Notes on a 63-residue minibinder against the nuclear export factor GLE1 of Vogesella

One arginine gives this site on the target its character. It sits in a loop, long and positively charged, with a negatively charged glutamate beside it at the start of a strand. Close by runs a second strand carrying a valine, another arginine and two alanines, which leads into a loop of valine, threonine and proline. A binder here has to deal with a small, flat, greasy strip and a pair of opposite charges at the same time. The target is the nuclear export factor GLE1 from Vogesella, and the sequence used may be only one domain of it.

Target sequence: MKSLLLALGLLLASGTTLAHVTLESRDAVAGSSYKGVLRLPHGCNGSATTSVRVQLPDGFRLAKPMPKAGWQLQTVRAAVTPFDNHGQTVREDVREIVWSGGQLRDDFYDEFVFRGTLPDRAGETAWFKVIQQCGTQEIRWQQLPQDGGNGEFPATGVKLQPAPAAAHVH

The starting binder was a minibinder of 63 residues, with a loop near its front end, a first helix, a short connecting loop and a second helix.

Starting binder sequence: QDVNLDWLYDENGDLNEAQYFYLMESAKKIPYETEKDRREYEEYLQEVRRAYEEYLAKKAAAQ

Here is the predicted structure of the unmutated complex.
């Protein structure tokens, strides 16, 4: 009489990183111009995405979000450590970007785009935190590796590389 | 010389109060490297506060 040994083999292939909200480009030169492309592969438990909020890392500068047809677009500005921008001292800057009022079906893929200047902190990772809303549900993509969590809802990061030794005027 | 505060106002010229309070709260966390930087930042915040006080005065007068 044979035992039921077939129950075992399959439950362990649950690599879920393809399900996360992530940036397309995850390595860049510190302090350089950056095109942020947030990739949204699904909604919340099958529900459509209705809002995407991005919380920019400290030292990300001069963010400009791309308008998206069918979405309202807002920025949130806060006080920042002052920096020079072409002879003008900047004392407040965009700290959050919000696309809202849209309807991204769970079975559709879409991207949310912004530009700005990466922190000038080579060797670090710049962490972007995302709050995804699906009507009254939300997913907070905010976990950092250093916080020792289970990694189910990670923030998305850009590894900041030092400039090449031969860097010149562009 | 005037500080540019256009970002505080919506398309109707009304001050965004939530944005004002968020900025003033966030400014409490800004580290200063020098006393000169601190004074200049405080002067900037005084200009922001004056804009808000002027908005409140105009709002009260328009009742």
């Amino acid at each position: 009489m044979k035992s039921l040994l077939l129950a075992l083999g399959l439950l362990l292939a649950s690599g879920t990183t393809l399900a996360h909200v992530t940036l397309e480009s995850r390595d860049a030169v510190a302090g350089s111009s950056y095109k942020g492309v947030l990739r949204l592969p699904h909604g919340c438990n099958g529900s459509a995405t209705t809002s995407v909020r991005v919380q920019l890392p400290d030292g990300f500068r001069l963010a400009k979000p791309m308008p998206k047809a069918g979405w309202q677009l807002q920025t949130v500005r806060a006080a920042v450590t002052p920096f020079d921008n072409h002879g003008q001292t900047v004392r407040e800057d965009v700290r959050e970007i919000v696309w809202s009022g849209g309807q991204l079906r769970d079975d559709f893929y879409d991207e949310f785009v912004f530009r700005g200047t990466l922190p000038d902190r080579a060797g670090e990772t710049a962490w972007f935190k995302v709050i995804q809303q699906c009507g009254t549900q939300e997913i907070r993509w905010q976990q950092l590796p250093q916080d020792g969590g289970n990694g189910e809802f990670p923030a998305t990061g850009v590894k900041l590389q030092p400039a090449p030794a031969a860097a010149h005027v562009h | 010389q005037d500080v540019n505060l256009d970002w505080l106002y919506d398309e109707n010229g009304d001050l965004n109060e939530a944005q004002y309070f968020y900025l003033m709260e966030s400014a409490k966390k800004i580290p200063y490297e020098t006393e000169k930087d601190r004074r200049e930042y405080e002067e900037y915040l005084q200009e922001v506060r004056r804009a808000y006080e002027e908005y409140l005065a105009k709002k009260a007068a328009a009742q």

Everything reported here about structure and binding was inferred by computation; none of it was observed in an experiment.

The distinctive arginine is the target's Arg91, and its neighbor is Glu92. The strand residues are the target's Val76, Arg77, Ala78 and Ala79, followed by the loop residues Val80, Thr81 and Pro82. Glu96, also on the target, lies further along the strand that holds Glu92.

In the starting model, the binder's second helix covered Arg91 with two tyrosines. Tyr41 lay against Arg91 and Pro82 and hydrogen-bonded to the backbone of Arg91, while Tyr44 lay against Arg91 and hydrogen-bonded to Glu92. The first helix ran over the alanine strand: Gln19 hydrogen-bonded to the backbone of Arg77, Tyr22 covered Val76, Arg77 and Ala78, Leu23 touched Ala78 and Glu92, and Ser26 hydrogen-bonded to the backbone of Ala79. From the loops, Trp7 rested on Arg77 and Glu92, with a hydrogen bond to Glu92, and Ile30 sat against Ala79, Val80 and Thr81. Each trial below altered the current lead, meaning the best design up to that point.

Trial 1 was the change Ile30Leu, made on the starting design. Following Ile30Leu, the complex with the target was predicted to be more stable, so the change was kept. Residue 30 is in the binder's connecting loop, just after the first helix. The isoleucine had touched the target's Ala79, Val80 and Thr81; the leucine kept Ala79 and Val80 and let Thr81 go. Both side chains are greasy and of the same size, differing only in where they branch, so the gain may reflect a better fit of leucine's shape against the two small nonpolar residues.

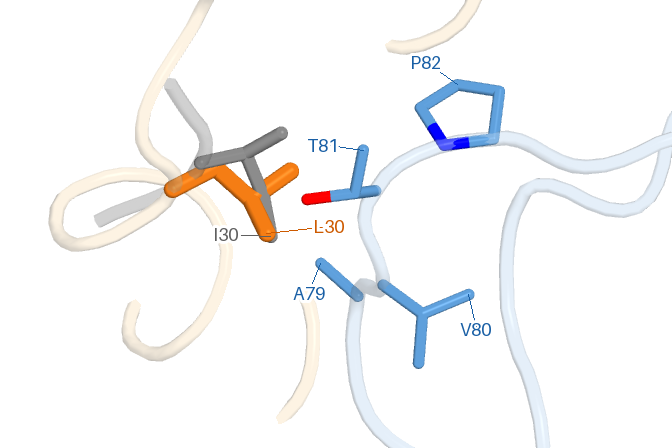
Ile30Leu in close-up, with the old side chain in gray, the new one in orange and the target's Ala79, Val80, Thr81 and Pro82 in blue. Each close-up shows one of several predicted models, with close polar atoms joined by dashes; a bond that most other predictions lack is treated as absent in the text.

Trial 2 was Ser26Ile, on the lead that now carried Leu30. The Ser26Ile variant was predicted to be a much weaker binder than the current lead, and it was dropped. Ser26 is on the first helix, where it touched the target's Ala78 and hydrogen-bonded to the backbone of Ala79. With isoleucine the modelling gave no placement that could be trusted, so there were no new contacts to compare. Isoleucine is bulkier than serine and its side chain cannot form a hydrogen bond, and either difference could account for the loss.

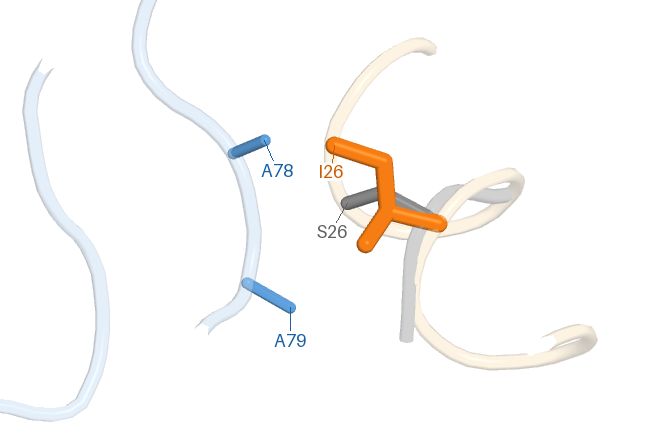
Ser26Ile in close-up, the variant laid onto the earlier design's pose, with the target's Ala78 and Ala79.

Trial 3 was Tyr41Trp. The Tyr41Trp variant probably bound the target much worse, by the prediction, and Tyr41 stayed. This residue is on the second helix. In the current lead it lay against the target's Ala79, Pro82 and Arg91 and hydrogen-bonded to the backbone of Arg91. The tryptophan version had no reliable pose. Tryptophan is also aromatic, so an aromatic ring was evidently not enough here; its larger size and the loss of tyrosine's hydroxyl are the likely problems.

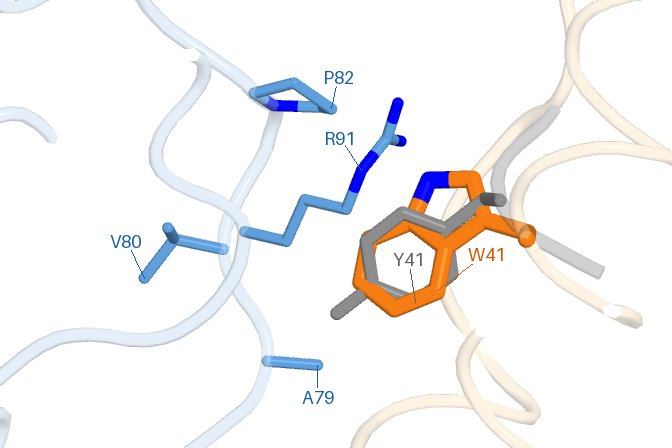
Tyr41Trp in close-up, with the target's Ala79, Val80, Pro82 and Arg91.

Trial 4 returned to the first helix with Ser26His. Following Ser26His, the complex was predicted to be much less stable, and the lead was unchanged. The serine's contact with the target's Ala78 and its hydrogen bond to the backbone of Ala79 were again at stake, and again the model could not settle on a position for the altered binder. Unlike isoleucine, histidine can hydrogen-bond. What the two replacements share is bulk, which suggests that there is little spare room beside the alanines.

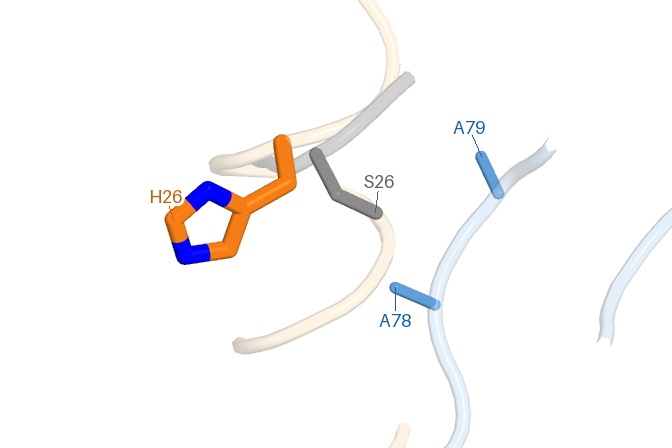
Ser26His in close-up, the variant laid onto the earlier design's pose, with the target's Ala78 and Ala79.

Trial 5 was Leu23Ser. The Leu23Ser variant was predicted to be a far weaker binder than the current lead, and Leu23 was retained. Residue 23 is on the first helix, and its leucine lay against the target's Ala79 and Glu92. No dependable pose came out for the serine version. Serine is smaller and polar, so it probably gave up the greasy surface that had covered the alanine.

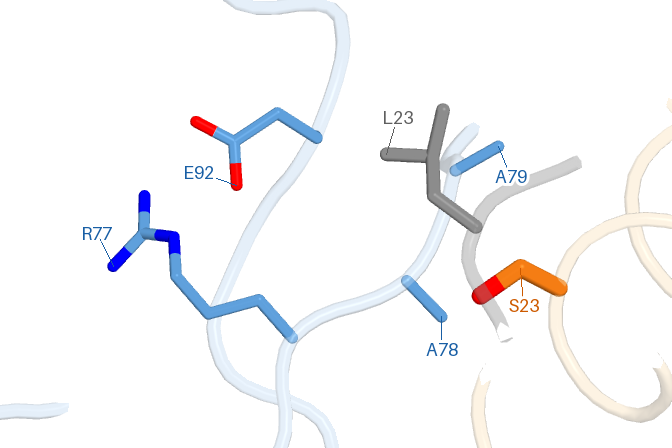
Leu23Ser in close-up, with the target's Arg77, Ala78, Ala79 and Glu92.

Trial 6 was Leu30Tyr, at the loop position altered in trial 1. The Leu30Tyr variant probably bound the target much worse, according to the prediction, and Leu30 was kept. The leucine had been touching the target's Ala79 and Val80, and with tyrosine the model lost any clear arrangement. Tyrosine is larger, rigid and partly polar, and it may simply have been too big for a place that leucine filled well.

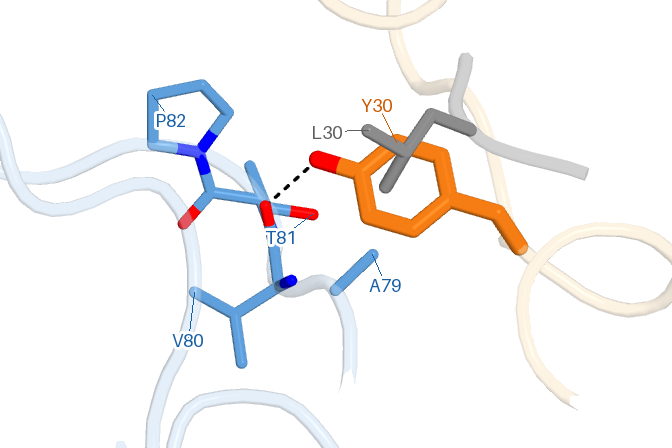
Leu30Tyr in close-up, with the target's Ala79, Val80, Thr81 and Pro82.

Trial 7 was Gln19Leu. Following Gln19Leu, the complex was predicted to be much less stable, and the change was not carried forward. Gln19 is on the first helix, where its side chain hydrogen-bonded to the backbone of the target's Arg77 and also lay against that residue. The leucine variant had no pose worth reading. Leucine is close to glutamine in size but cannot hydrogen-bond through its side chain, so the missing bond to the strand is the most likely cause.

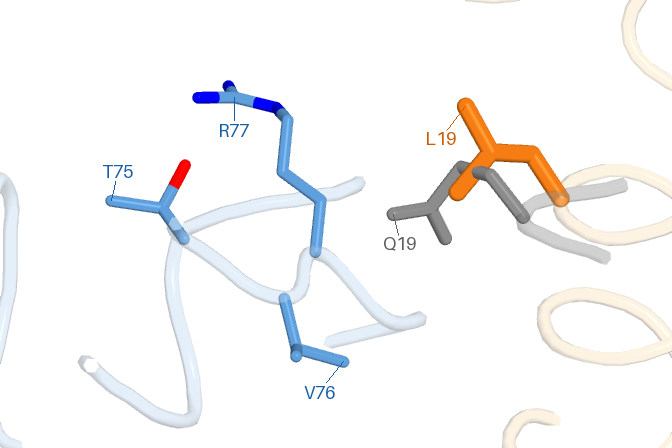
Gln19Leu in close-up, with the target's Thr75, Val76 and Arg77.

Trial 8 was Tyr41Leu. The Tyr41Leu variant was predicted to be a much weaker binder than the current lead, and Tyr41 stayed once more. The tyrosine's contacts with the target's Ala79, Pro82 and Arg91, and its hydrogen bond to the backbone of Arg91, had no counterpart in a variant without a reliable pose. Leucine is greasy enough for Pro82, but it has neither a ring to lay against the arginine nor a hydroxyl to bond with, which probably explains the drop.

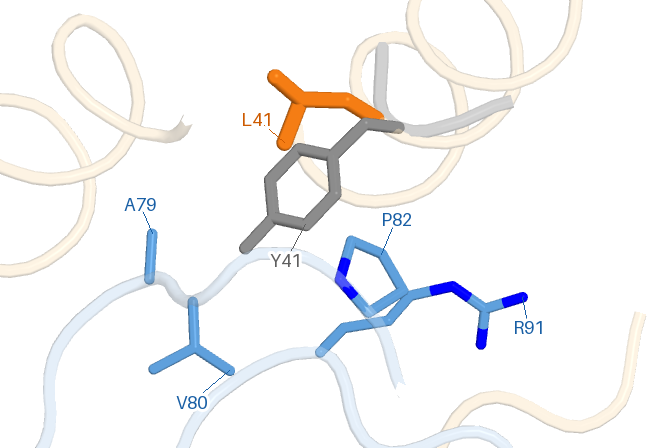
Tyr41Leu in close-up, the variant laid onto the earlier design's pose, with the target's Ala79, Val80, Pro82 and Arg91.

Trial 9 was Trp7Phe. The Trp7Phe variant probably bound the target better, by the prediction, and became the current lead. Residue 7 is in the loop near the front of the binder. Tryptophan had rested on the target's Arg77 and Glu92, and phenylalanine rested on the same two. Since the contacts matched, they do not explain the gain; a smaller aromatic ring may have fitted the spot with less strain.

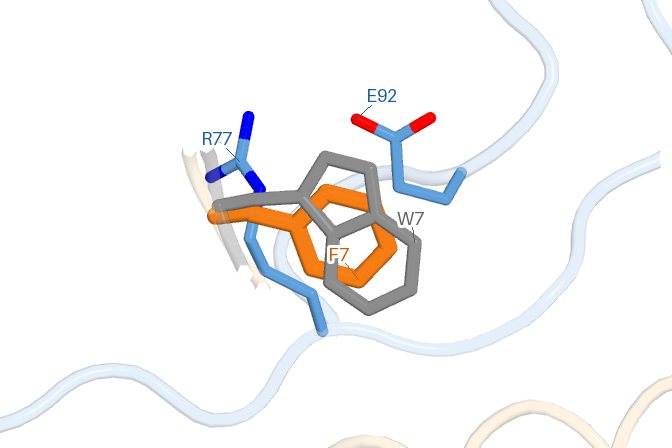
Trp7Phe in close-up, with the target's Arg77 and Glu92.

Trial 10 was Leu30Val, on the lead that now held Leu30 and Phe7. Following Leu30Val, the complex was predicted to be much less stable, and Leu30 remained. The leucine's contacts with the target's Ala79 and Val80 could not be compared with anything, because the valine version had no settled pose. Valine is just as greasy but shorter, so it probably reached less of the target's surface.

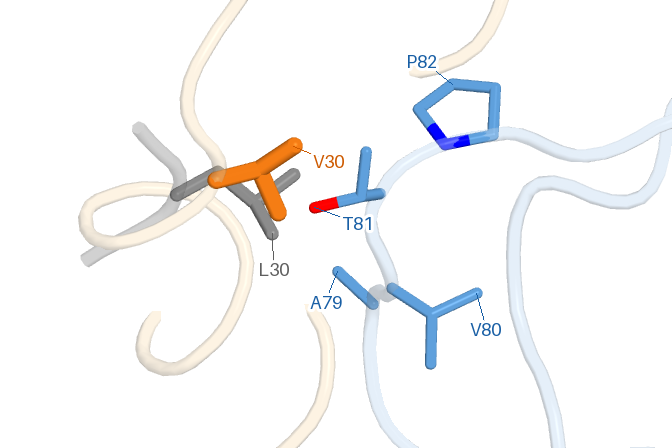
Leu30Val in close-up, with the target's Ala79, Val80, Thr81 and Pro82.

Trial 11 was Leu23Phe. The Leu23Phe variant was predicted to be a stronger binder than the current lead, and the change was kept. On the first helix, the leucine had by then been touching the target's Ala78, Ala79 and Glu92, and the phenylalanine touched the same three. The list of contacts therefore does not account for the improvement. A plausible reason is that the larger, flat ring covered more of the alanine surface.

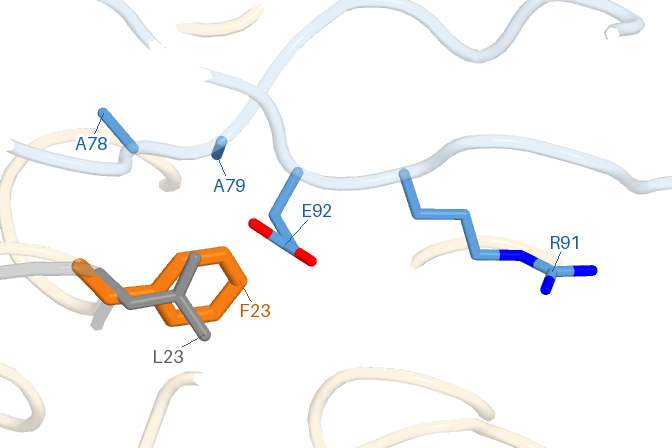
Leu23Phe in close-up, with the target's Ala78, Ala79, Arg91 and Glu92.

Trial 12 was Gln1Gly, on the lead that now held Phe7, Phe23 and Leu30. The Gln1Gly variant probably bound the target about equally well, by the prediction, so the lead stayed as it was. Residue 1 is the first residue of the binder, in a loop, and it made no lasting contact with the target either as glutamine or as glycine. Removing a side chain that was not engaged with the target would be expected to matter little.

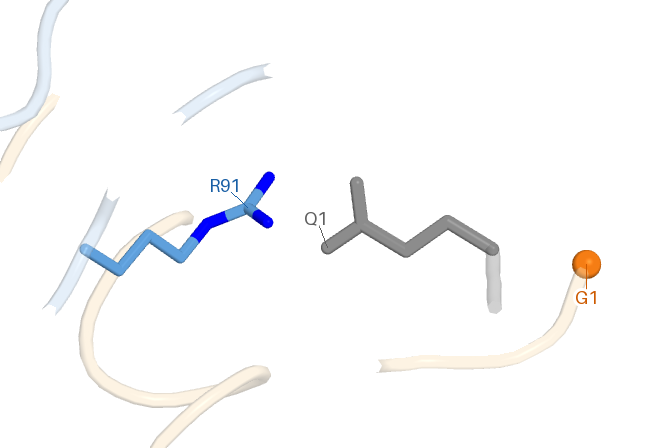
Gln1Gly in close-up, with the target's Arg91.

Trial 13 was Pro31Thr. Following Pro31Thr, the complex was predicted to be much less stable, and the proline was kept. Pro31 is in the connecting loop, right after Leu30, and it had only grazed the target's Thr81. The variant gave no trustworthy pose. So slight a contact does not explain so large a loss. Proline is unusually rigid, and it may have been holding the loop in shape, and Leu30 with it, rather than gripping the target itself.

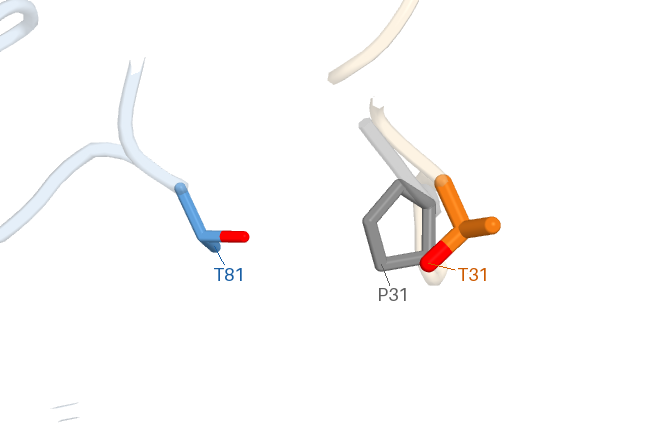
Pro31Thr in close-up, the variant laid onto the earlier design's pose, with the target's Thr81.

Trial 14 was Phe7Asn. The Phe7Asn variant was predicted to be a far weaker binder than the current lead, and Phe7 stayed. The phenylalanine had lain against the target's Arg77 and Glu92, and the asparagine version could not be placed with any certainty. Asparagine is small and polar and has no ring, so it probably could not cover those two long side chains as phenylalanine had.

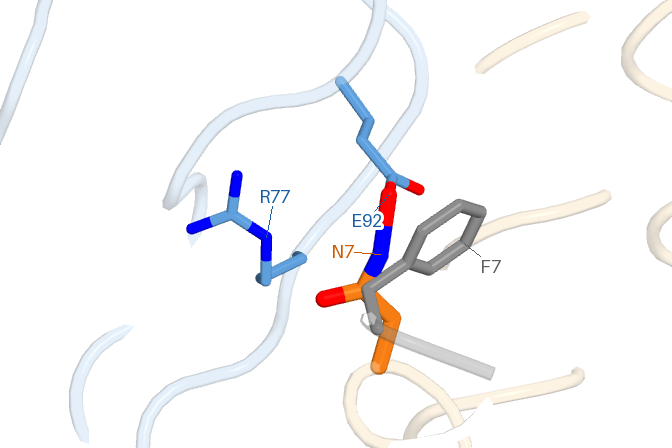
Phe7Asn in close-up, with the target's Arg77 and Glu92.

Trial 15 was Tyr44Met. The Tyr44Met variant probably bound the target much worse, by the prediction, and was set aside. Tyr44 is on the second helix, and in the current lead it lay against the target's Arg91. This time the model did give a readable interface, and on paper it looked richer. Met44 touched both Arg91 and Glu92, the binder's Glu40 moved against Arg91 and formed a salt bridge with it, and the binder's Tyr22 hydrogen-bonded to the target's Glu96. These contacts do not explain the loss. One possibility is that methionine, which is flexible and not aromatic, was a poorer partner for the arginine than tyrosine's ring.

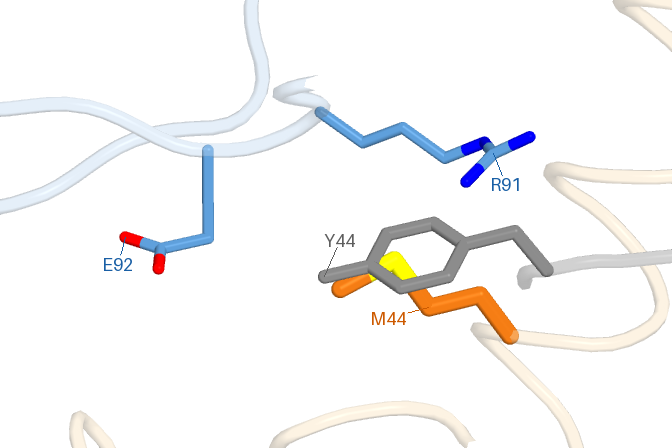
Tyr44Met in close-up, with the target's Arg91 and Glu92.

Trial 16 was Gln1Lys. Following Gln1Lys, the complex was predicted to be equally stable, and the lead was left alone. Neither the glutamine nor the lysine at the binder's first position held any steady contact with the target. As with glycine at the same place, the likely reading is that this end of the chain lies outside the interface, so even an added positive charge made no visible difference.

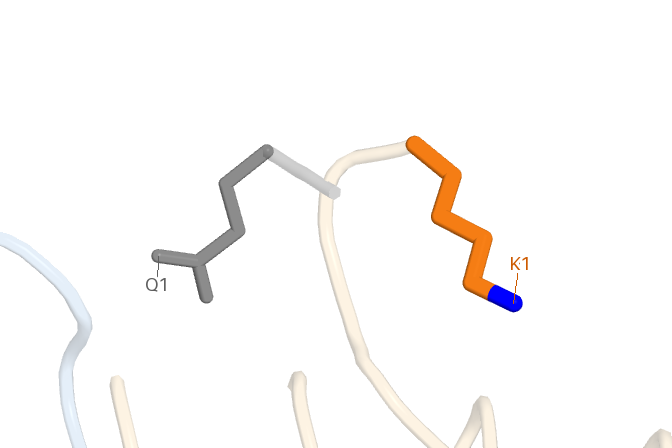
Gln1Lys in close-up, the old binder laid onto the new pose, with no target residue close enough to be drawn.

Trial 17 was Tyr41Lys. The Tyr41Lys variant was predicted to be a much weaker binder than the current lead, and Tyr41 was retained. The tyrosine had lain against the target's Pro82 and Arg91, with its hydrogen bond to the backbone of Arg91. The lysine kept only a faint touch on Arg91 and lost both Pro82 and the hydrogen bond. The binder's Glu40 did form a salt bridge with Arg91, but that did not make up the difference. Lysine and arginine are both positively charged, so repulsion probably added to the lost contacts.

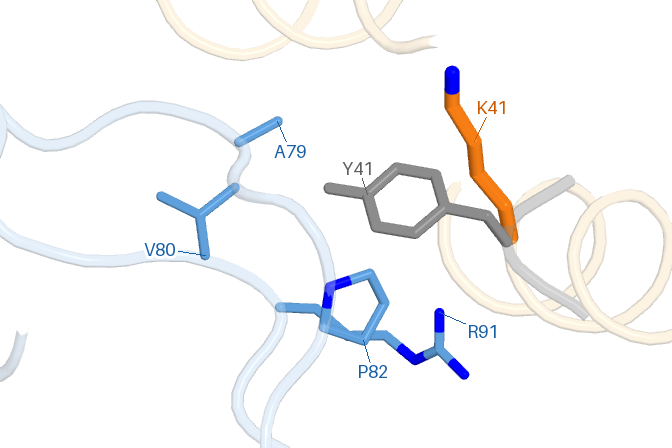
Tyr41Lys in close-up, with the target's Ala79, Val80, Pro82 and Arg91.

Trial 18 was Phe7Glu. The Phe7Glu variant probably bound the target much worse, by the prediction, and Phe7 was kept. The ring's contacts with the target's Arg77 and Glu92 gave way to a model without a dependable pose. A glutamate could in principle attract Arg77, but it would also be repelled by Glu92, and it has no ring to spread over either.

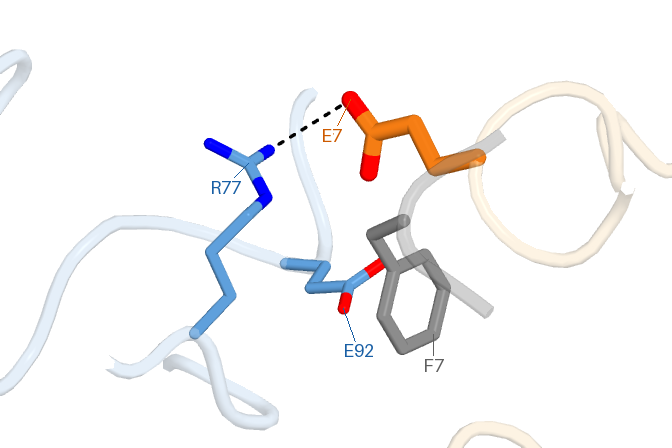
Phe7Glu in close-up, with the target's Arg77 and Glu92.

Trial 19 was Tyr41Met. Following Tyr41Met, the complex was predicted to be much less stable, and the tyrosine stayed in place. Methionine still lay against the target's Pro82, but the contact with Arg91 and the hydrogen bond to its backbone were both gone. Methionine is greasy enough for the proline but cannot replace tyrosine's hydroxyl, so the loss of Arg91 is the probable reason.

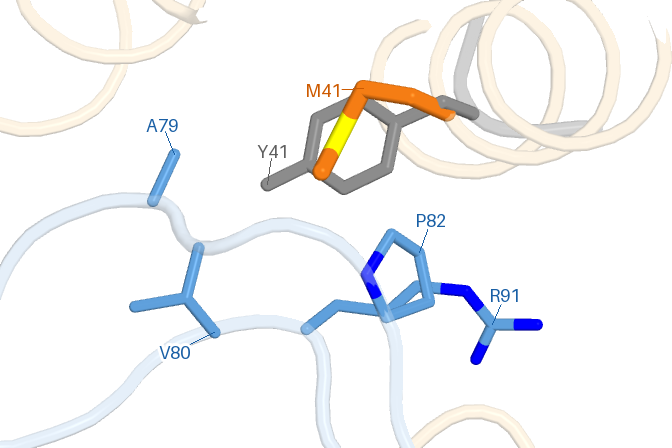
Tyr41Met in close-up, with the target's Ala79, Val80, Pro82 and Arg91.

The overall best design was therefore the lead from trial 11, which differed from the starting binder by Trp7Phe, Leu23Phe and Ile30Leu. It was predicted to bind far better than the start.

Final binder sequence: QDVNLDFLYDENGDLNEAQYFYFMESAKKLPYETEKDRREYEEYLQEVRRAYEEYLAKKAAAQ

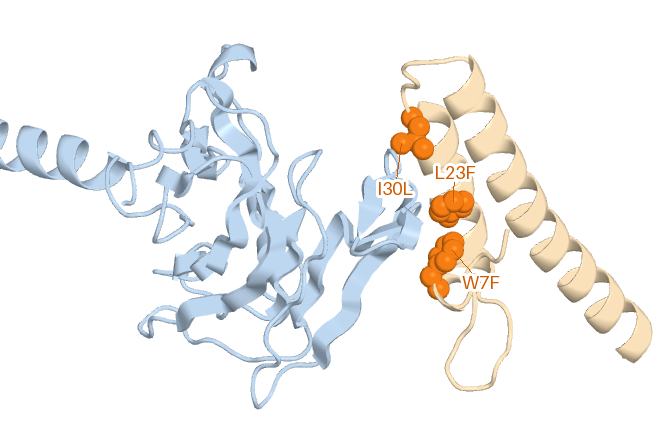
The whole final complex, with the target in pale blue, the binder in pale orange, and the changed side chains Phe7, Phe23 and Leu30 as orange spheres.

Taken together, the predictions favor a binder that treats this site as two neighboring surfaces. Over the target's alanine strand they favor close, greasy cover with a few well-placed polar groups. Position 23 wanted a large nonpolar side chain, with phenylalanine ahead of leucine and serine far behind. Position 30 wanted leucine in particular: isoleucine was somewhat worse, while the shorter valine and the bulkier tyrosine were much worse. Position 26 wanted something small that can hydrogen-bond to the backbone of Ala79, and serine did this where isoleucine and histidine did not. Position 19 favored glutamine, bonded to the backbone of Arg77, over a leucine that could not make that bond.

Around the charged pair, the predictions favor aromatic side chains on the binder. Position 7 did best with phenylalanine over Arg77 and Glu92, better than tryptophan and far better than asparagine or glutamate. Position 41 called for tyrosine, which reached both Pro82 and Arg91; tryptophan, leucine, lysine and methionine were all much worse. Its hydroxyl probably matters, though phenylalanine, the direct test, was not tried. Position 44 also favored tyrosine over methionine, for reasons the contacts leave open. Tyr22 touched the strand throughout but was never varied, so its importance is untested.

What the predictions advise against is bulk at position 26, a positive charge at position 41 facing Arg91, small or charged side chains at position 7, and loosening the connecting loop by replacing Pro31. They also warn against judging a change by its new contacts alone, since added salt bridges to Arg91 accompanied two of the much weaker variants. The binder's first residue appears free to vary, at least among glutamine, glycine and lysine.